The surface this antibody Fv covers on primate ArfGAP with dual PH domains 2 is a patchwork of loops, strands and parts of helices, with charged, polar and hydrophobic side chains close together.

Target sequence: MGDRERNKKRLLELLQAAGTGNAHCADCGAADPDWASYKLGIFICLNCSGVHRNFPDISKVKSVRLDFWDDSIVEGLKGTMDSS

Starting binder: VH: EVQLVESGAEVKKPGASVKVSCKASGYTSTHSLIHWVRQAPGQRLEWMGWIHDESPETKYSQKFQDRVTITRDTSASTAYMELSSLRSEDTAIYYCARLETRYDSDSDGVVLIGLAYWGQGTLVTVSS VL: QSALTQPASVSGSPGQSITISCTGTSSDIGGNNYVSWFQQHPGKAPKLMLYDVSKRPSGVSSRFSGSKSGNTASLTISGLQAEDEADYYCSSIGRGYRSVFGGGTKLTVL

The two are predicted to dock like this:
Amino acid sequence: MGDRERNKKRLLELLQAAGTGNAHCADCGAADPDWASYKLGIFICLNCSGVHRNFPDISKVKSVRLDFWDDSIVEGLKGTMDSS
Amino acid sequence: EVQLVESGAEVKKPGASVKVSCKASGYTSTHSLIHWVRQAPGQRLEWMGWIHDESPETKYSQKFQDRVTITRDTSASTAYMELSSLRSEDTAIYYCARLETRYDSDSDGVVLIGLAYWGQGTLVTVSS
Amino acid sequence: QSALTQPASVSGSPGQSITISCTGTSSDIGGNNYVSWFQQHPGKAPKLMLYDVSKRPSGVSSRFSGSKSGNTASLTISGLQAEDEADYYCSSIGRGYRSVFGGGTKLTVL
Repeated sequence: MGDRERNKKRLLELLQAAGTGNAHCADCGAADPDWASYKLGIFICLNCSGVHRNFPDISKVKSVRLDFWDDSIVEGLKGTMDSS
Repeated sequence: EVQLVESGAEVKKPGASVKVSCKASGYTSTHSLIHWVRQAPGQRLEWMGWIHDESPETKYSQKFQDRVTITRDTSASTAYMELSSLRSEDTAIYYCARLETRYDSDSDGVVLIGLAYWGQGTLVTVSS
Repeated sequence: QSALTQPASVSGSPGQSITISCTGTSSDIGGNNYVSWFQQHPGKAPKLMLYDVSKRPSGVSSRFSGSKSGNTASLTISGLQAEDEADYYCSSIGRGYRSVFGGGTKLTVL
């Protein structure tokens, strides 16, 4: 319950982090992405998330606002972003 | 199945405020958004904004952002839309609608369907 | 946000096929697959008929189909029936899950 609110806040902070480029879709450049590929370590827009789902071996996507995020998935996303 | 029940019709004078409630029932396997959409007599559907079903996060239409406040009571599973400084052109049916979402275990993520669940509508009449 | 453009009215005879258009921008329609269609009978809330351009929710007849070309989405109703007489709205879900609706099309079944 509280973990979901905290994890949503953590994800929004990653989206807003200055100098990262995360405020725009990594695929198409659209502002205010709210999906993430936690396998690729990128934020993407709603439309591009639909495209990623055609390629599940390469990308796994969750909505920042609409999915439930476990701690391990948030940590994995952050770790992948840091190493790229 | 998700069901949305709105509060009853309201009659208001110009300059007053109205607060419409939308009680949701049924369970979900994902978060969702409760949208507010209005329809003046004989007119188009007009999106006003949404509230997230668990956090206080909202988004507002630019047209309404100065006069609309959307809130929720999580313990009552109820969203509220308050429209202030009412004018006669605010006479309309006010709908709440819930974005239908489904968790898909194969993709391990949400699939969006659309505004599939609607309240019955609340008529707000603004007359002098 | 701009509204999506629909014809004000369309008519057809029972058994005929009809098509309703919905034109927007590249951000609303052309590059956006989150396009929905709603049917609204008088005095009733809108009913979702299509989502993701062409997908039908459970319980919606296969007579309702959808497509998109460029910046225009289309709803086609085949085998037109008297109960199809209603108002029809397109909508798209865009950035920040903001919704944009079309102006609506009144379908008359003659």

Every structure and every effect on binding here is computed, and none is measured. Binder residues are marked heavy or light, and unmarked residues belong to the target. Numbering runs sequentially along each chain, without an antibody scheme. Each round starts from the running best and is compared with it.

Q: Say we engineer heavy E57I into the binder. Is the prediction a gain, a loss or no real change?

A: A large loss. In CDR-H2, heavy Glu57 forms salt bridges with Lys8 and Arg65. With isoleucine the binder cannot be placed reliably, plausibly because that basic pair loses its counter-charge.

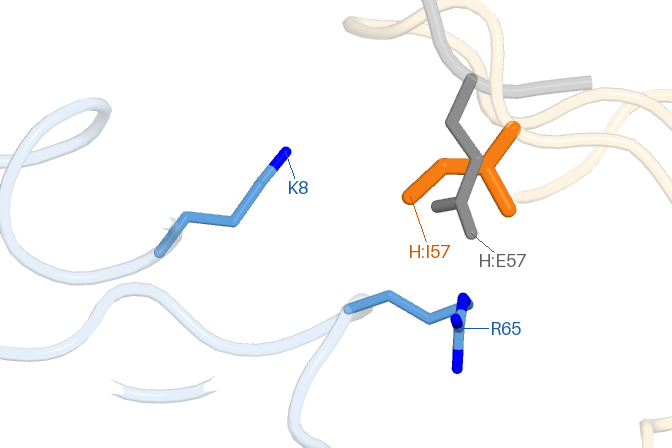
Heavy E57I beside Lys8 and Arg65, with the old side chain gray, the new one orange and target residues blue. These views use one predicted model apiece and draw its polar contacts as dashes; a bond that most other predictions lack is treated as absent in the text.

Q: Does predicted binding get worse or better with heavy E54M and light Y97R?

A: Worse. Light Tyr97, in CDR-L3, hydrogen-bonds to Asp34, Trp35 and Ser63 and rests against Arg65 and Leu66, whereas arginine only grazes the site. Heavy position 54 is marginal before and after, so the lost tyrosine is the likelier cause.

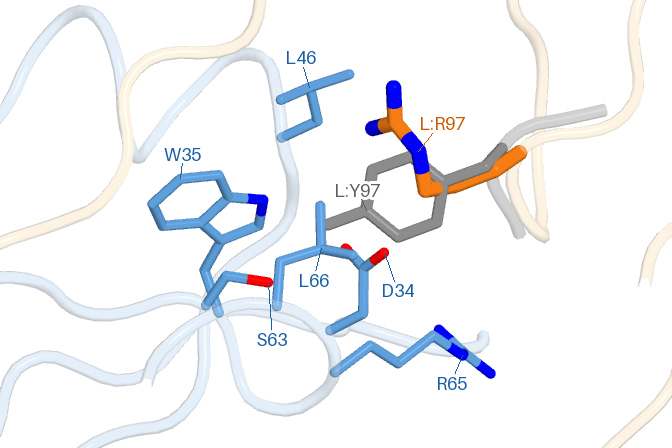
Light Y97R with Asp34, Trp35, Ser63 and Leu66.

Q: Is heavy H52D predicted to be deleterious?

A: No, it is about neutral. Aspartate gives up the histidine's packing against Lys8 and Arg65 and its bond to the Arg65 backbone. New hydrogen bonds from heavy His31 and heavy Ser107 may compensate. The histidine stays.

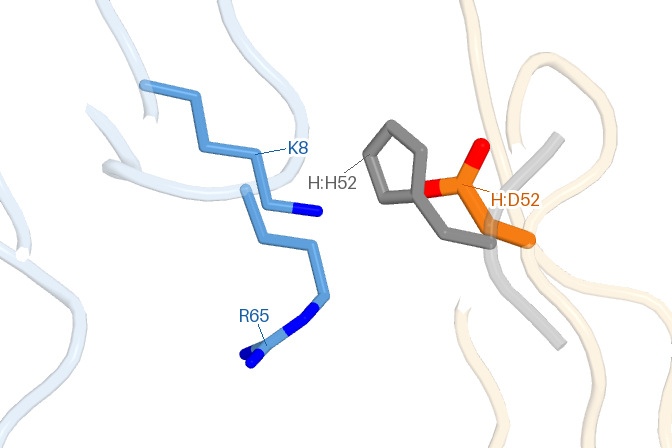
Heavy H52D with Lys8 and Arg65.

Q: Say we introduce heavy Y103L and light Y34Q. Gain, loss or no real change?

A: No real change is predicted, and neither is kept. Heavy position 103 remains peripheral, while light Gln34 holds Leu46 but releases Asn47. Elsewhere, heavy Ser107 gains hydrogen bonds as heavy Asp108 loses them, perhaps an even trade.

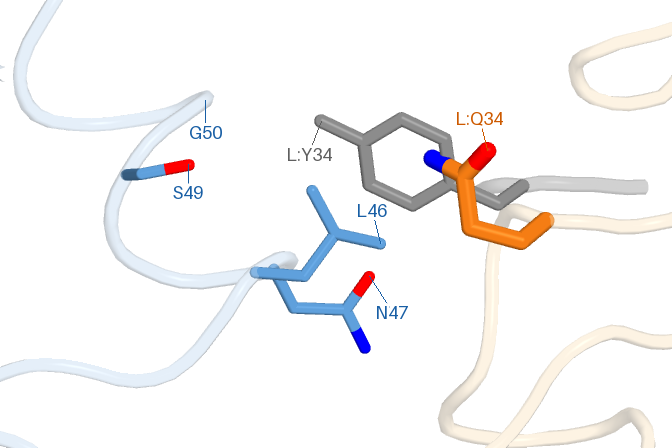
Light Y34Q with Leu46 and Asn47.

Q: Can you tell me whether binding gets worse or better with heavy S107D?

A: Better, by prediction, and it joins the running best. Both serine and aspartate at this CDR-H3 position lie against Arg53. No new salt bridge appears, but an acid probably suits the positive surroundings of Arg53 and Lys60.

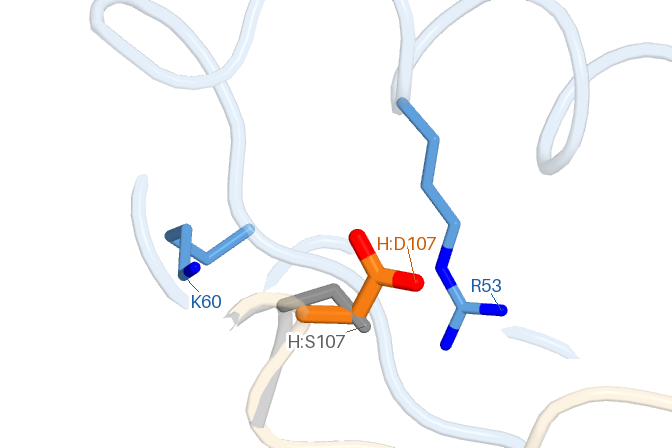
Heavy S107D with Arg53 and Lys60.

Q: Are heavy H31L and heavy E57D together deleterious?

A: No, they are predicted to be advantageous, and both carry forward. The shorter heavy Asp57 still bridges Lys8 and Arg65. In CDR-H1, heavy Leu31 still touches Leu66, though without the histidine's backbone bond or its contact with Phe68. These contacts leave the gain unexplained.

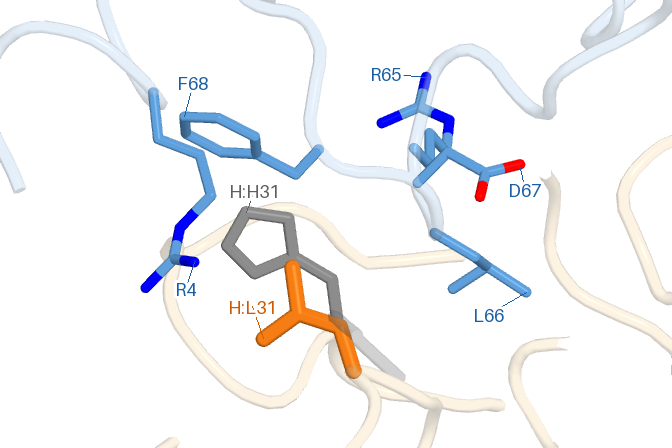
Heavy H31L with Leu66 and Phe68.

Q: Say we combine heavy S32A, heavy D106F, heavy D108Y and light R95S. Gain or loss?

A: A large predicted loss. Heavy Tyr108 lacks the aspartate's salt bridge to Lys62 and hydrogen bond to Tyr38, and heavy Phe106 drops a backbone bond to Lys60. Removing acids beside these lysines probably outweighs the bonds light Ser95 gains. Heavy position 32 stays marginal.

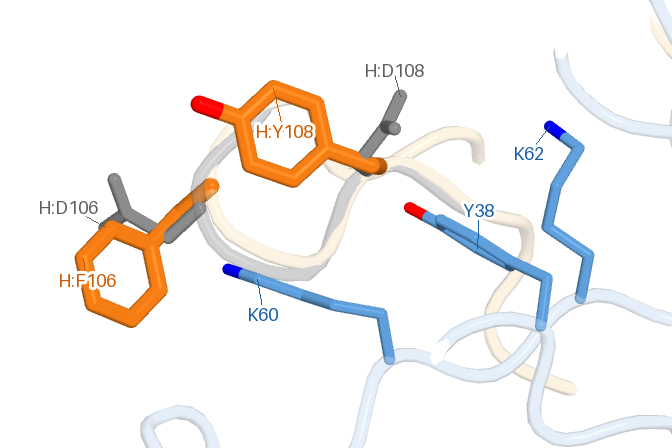
Heavy D108Y and heavy D106F with Tyr38, Lys60 and Lys62.

Q: Is modelled binding worse or better with light Y97F?

A: Far worse. The ring still fits against Leu46 and Leu66, but the hydrogen bonds to Trp35 and Ser63 go with the hydroxyl. In this setting, the loop seems to need that polar anchor.

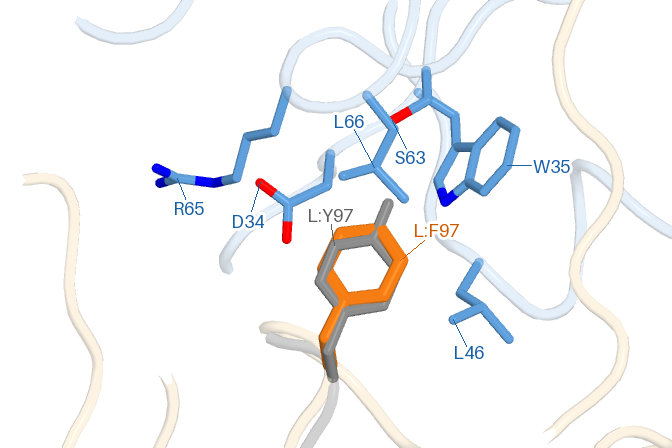
Light Y97F with Trp35, Leu46, Ser63 and Leu66.

Q: Is heavy L33V with heavy D57N deleterious?

A: Yes, in the prediction. The smaller heavy Val33 no longer reaches Leu66, and heavy Asn57 replaces the salt bridges to Lys8 and Arg65 with a hydrogen bond to Arg65. Either lost packing or lost charge could be responsible.

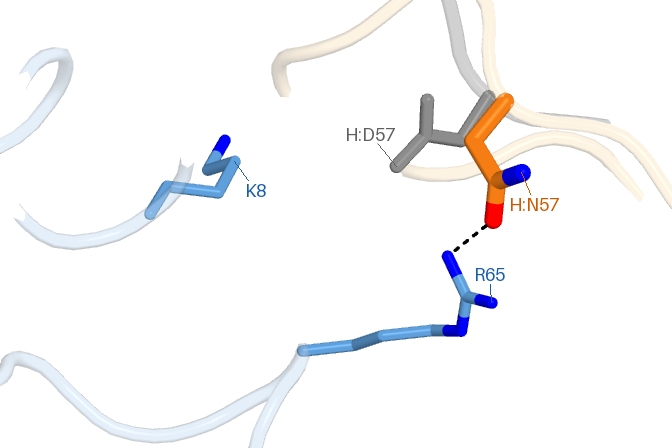
Heavy D57N with Lys8 and Arg65.

Q: Say we build in heavy V110T and heavy L112W. What happens to computed binding?

A: It falls sharply. Heavy Thr110 keeps the backbone bonds to Arg53 and Asp67 and adds a hydrogen bond to Asp67, while heavy Trp112 loses the leucine's contact with Leu46. Tryptophan may be too bulky, or threonine too polar beside Leu66.

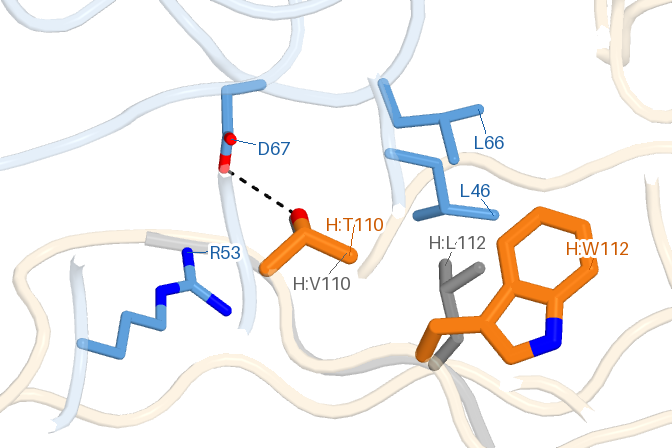
Heavy V110T and heavy L112W with Leu46, Arg53, Leu66 and Asp67.

Q: Can you tell me, please, whether light R95Q makes predicted binding worse or better?

A: Most likely neither, so arginine stays. Glutamine bonds to the backbone of Ala31 and Asp32, which arginine merely brushes. Such bonds may only replace those made with water.

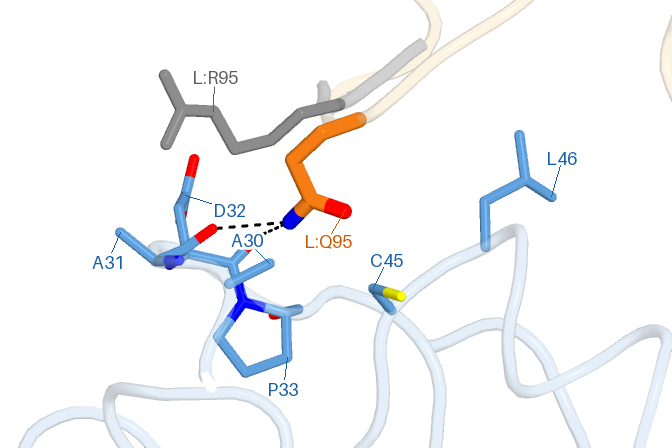
Light R95Q with Ala31 and Asp32.

Q: Is heavy L31N deleterious?

A: No, it is computed to be about neutral, and the running best is unchanged. Asparagine leans on Leu66 as leucine does, suggesting that this contact does not require a hydrophobic side chain.

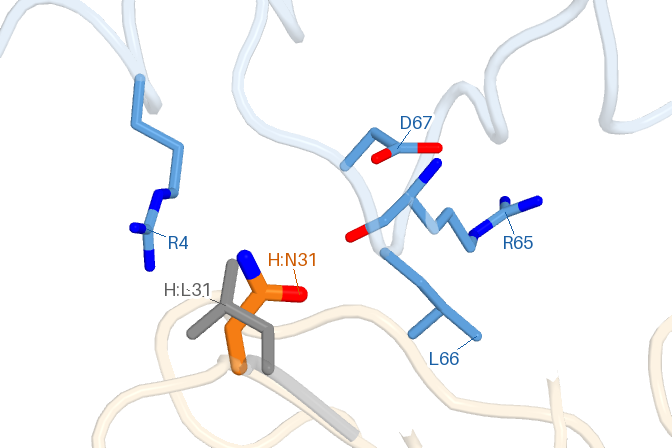
Heavy L31N with Arg4 and Leu66.

Q: Say the heavy chain receives D57A, D108L, G109T and V110L. Gain, loss or no real change?

A: A large predicted loss. The salt bridges from heavy Asp57 and heavy Asp108 vanish, as do the backbone bonds from heavy position 110 to Arg53 and Asp67. New packing by heavy Thr109 and heavy Leu110 appears to be poor compensation.

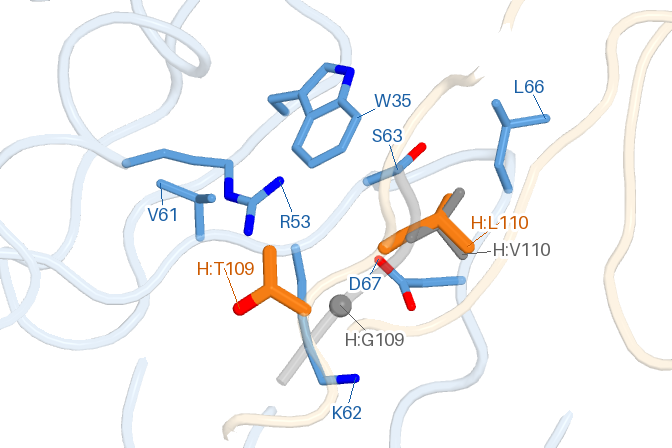
Heavy V110L and heavy G109T with Trp35, Arg53, Leu66 and Asp67.

Q: Do heavy H52D, heavy D57V, light R95S and light Y97L make binding worse or better?

A: Worse, as modelled. Heavy Asp52 takes over the salt bridges to Lys8 and Arg65 from heavy position 57, and light Ser95 bonds to the target backbone. Light Leu97, however, loses the tyrosine's hydrogen bonds and close fit, which may tip the balance.

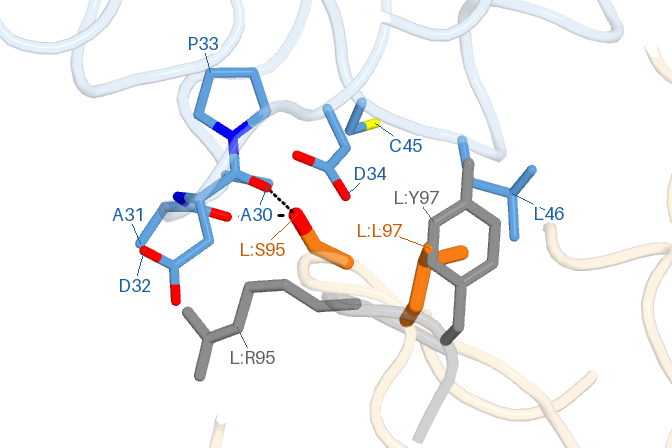
Light Y97L and light R95S with Ala31, Asp32, Asp34 and Leu46.

Q: Is the combination of heavy E54L, heavy V110A, light N32F and light Y34F deleterious?

A: Yes, it is predicted to be. Heavy Leu54 forfeits a salt bridge to Arg4, and heavy Ala110 loses packing against Asp67. In CDR-L1, light Phe32 loosens from Asn47 and light Phe34 leaves Leu46. No single substitution can be blamed.

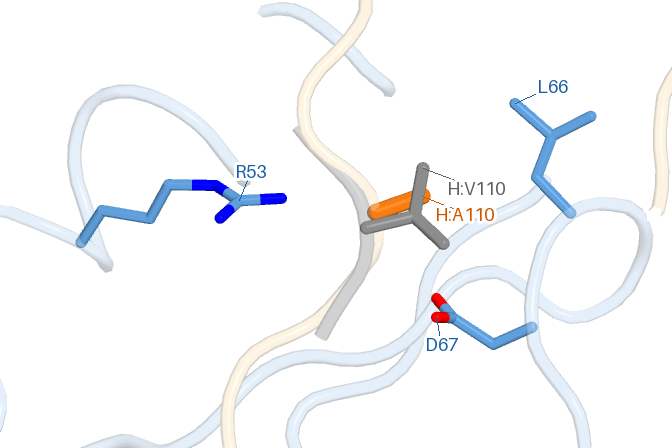
Heavy V110A with Arg53, Leu66 and Asp67.

Q: Say we engineer in heavy L31N, light G94A, light G96N and light Y97F. Gain, loss or no real change?

A: A predicted gain, and all four enter the running best. Light Asn96 hydrogen-bonds to Asp34 and the Asp32 backbone, where glycine has no lasting contact. Heavy Asn31 now touches Arg4 and bonds to the Leu66 backbone, while light Ala94 only skims Leu46.

Light Phe97 again packs without the tyrosine's hydrogen bonds. Alone it is strongly unfavorable, and heavy L31N alone is neutral, so context matters. Light Asn96 may supply a replacement anchor, though no variant isolates it.

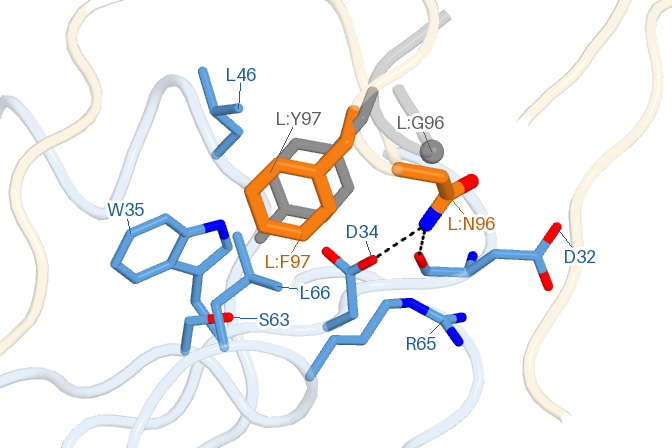
Light Y97F and light G96N with Asp32, Asp34, Trp35 and Leu66.

Q: Is predicted binding worse or better with heavy D57P, heavy K59I, light N96K and light F97W?

A: Far worse. Heavy Pro57 abandons the salt bridges to Lys8 and Arg65, and light Lys96 trades the asparagine's hydrogen bonds for a salt bridge to Asp32. Light Trp97 bonds to Asp34 but leaves Leu46 and Arg65. Removing heavy Lys59 from beside the like-charged Arg65 apparently cannot offset all this.

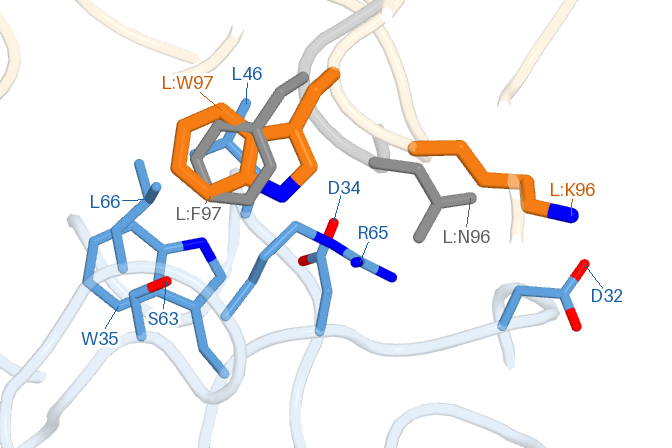
Light F97W and light N96K with Asp32, Asp34, Trp35 and Leu46.

Q: Are the heavy substitutions H52R, D57Q, T101Y and D106W deleterious together?

A: Yes, strongly so in the prediction. Heavy Arg52 brings positive charge near Lys8 just as heavy Gln57 removes the acid there, probably a poor pairing. Heavy Tyr101 gains contact with Leu66, but heavy Trp106 loses the backbone bond to Lys60.

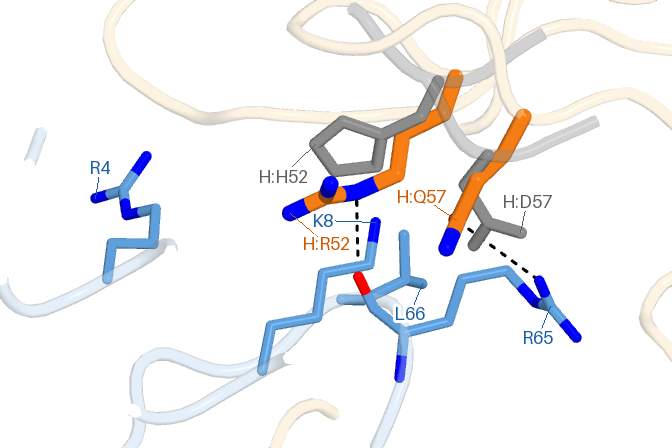
Heavy H52R and heavy D57Q with Lys8 and Arg65.

The overall best comes from round sixteen and is predicted to bind far better than the start, with a confidently modelled interface. It carries H31N, E57D and S107D in the heavy chain, and G94A, G96N and Y97F in the light chain.

Final binder: VH: EVQLVESGAEVKKPGASVKVSCKASGYTSTNSLIHWVRQAPGQRLEWMGWIHDESPDTKYSQKFQDRVTITRDTSASTAYMELSSLRSEDTAIYYCARLETRYDSDDDGVVLIGLAYWGQGTLVTVSS VL: QSALTQPASVSGSPGQSITISCTGTSSDIGGNNYVSWFQQHPGKAPKLMLYDVSKRPSGVSSRFSGSKSGNTASLTISGLQAEDEADYYCSSIARNFRSVFGGGTKLTVL

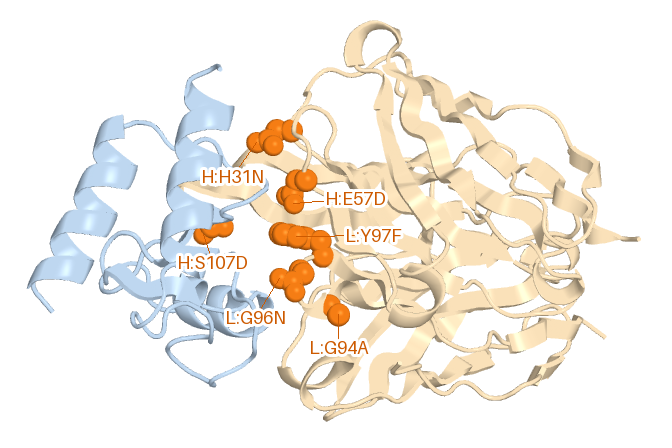
The final complex, with the target pale blue, the binder pale orange and side chains that differ from the start as orange spheres.

The predictions favor acids facing this target's basic residues: at heavy 57 for Lys8 and Arg65, at heavy 107 beside Arg53, and probably at heavy 108 for Lys62. Around Trp35, Leu46 and Leu66, they favor keeping heavy Leu33 and heavy Val110, along with an aromatic ring at light 97 backed by a polar anchor, either tyrosine's own hydroxyl or, apparently, asparagine at light 96. Heavy 31 and light 95 are more forgiving.

They argue against removing the acid at heavy 57, since every variant that does so fares worse, and against arginine or leucine at light 97 or bulky replacements at heavy 106, 108 and 112, though most of these appear only in combinations. Above all, they favor preserving the charge pairs and polar anchors around the hydrophobic patch, because extra contacts elsewhere seldom make up for losing them.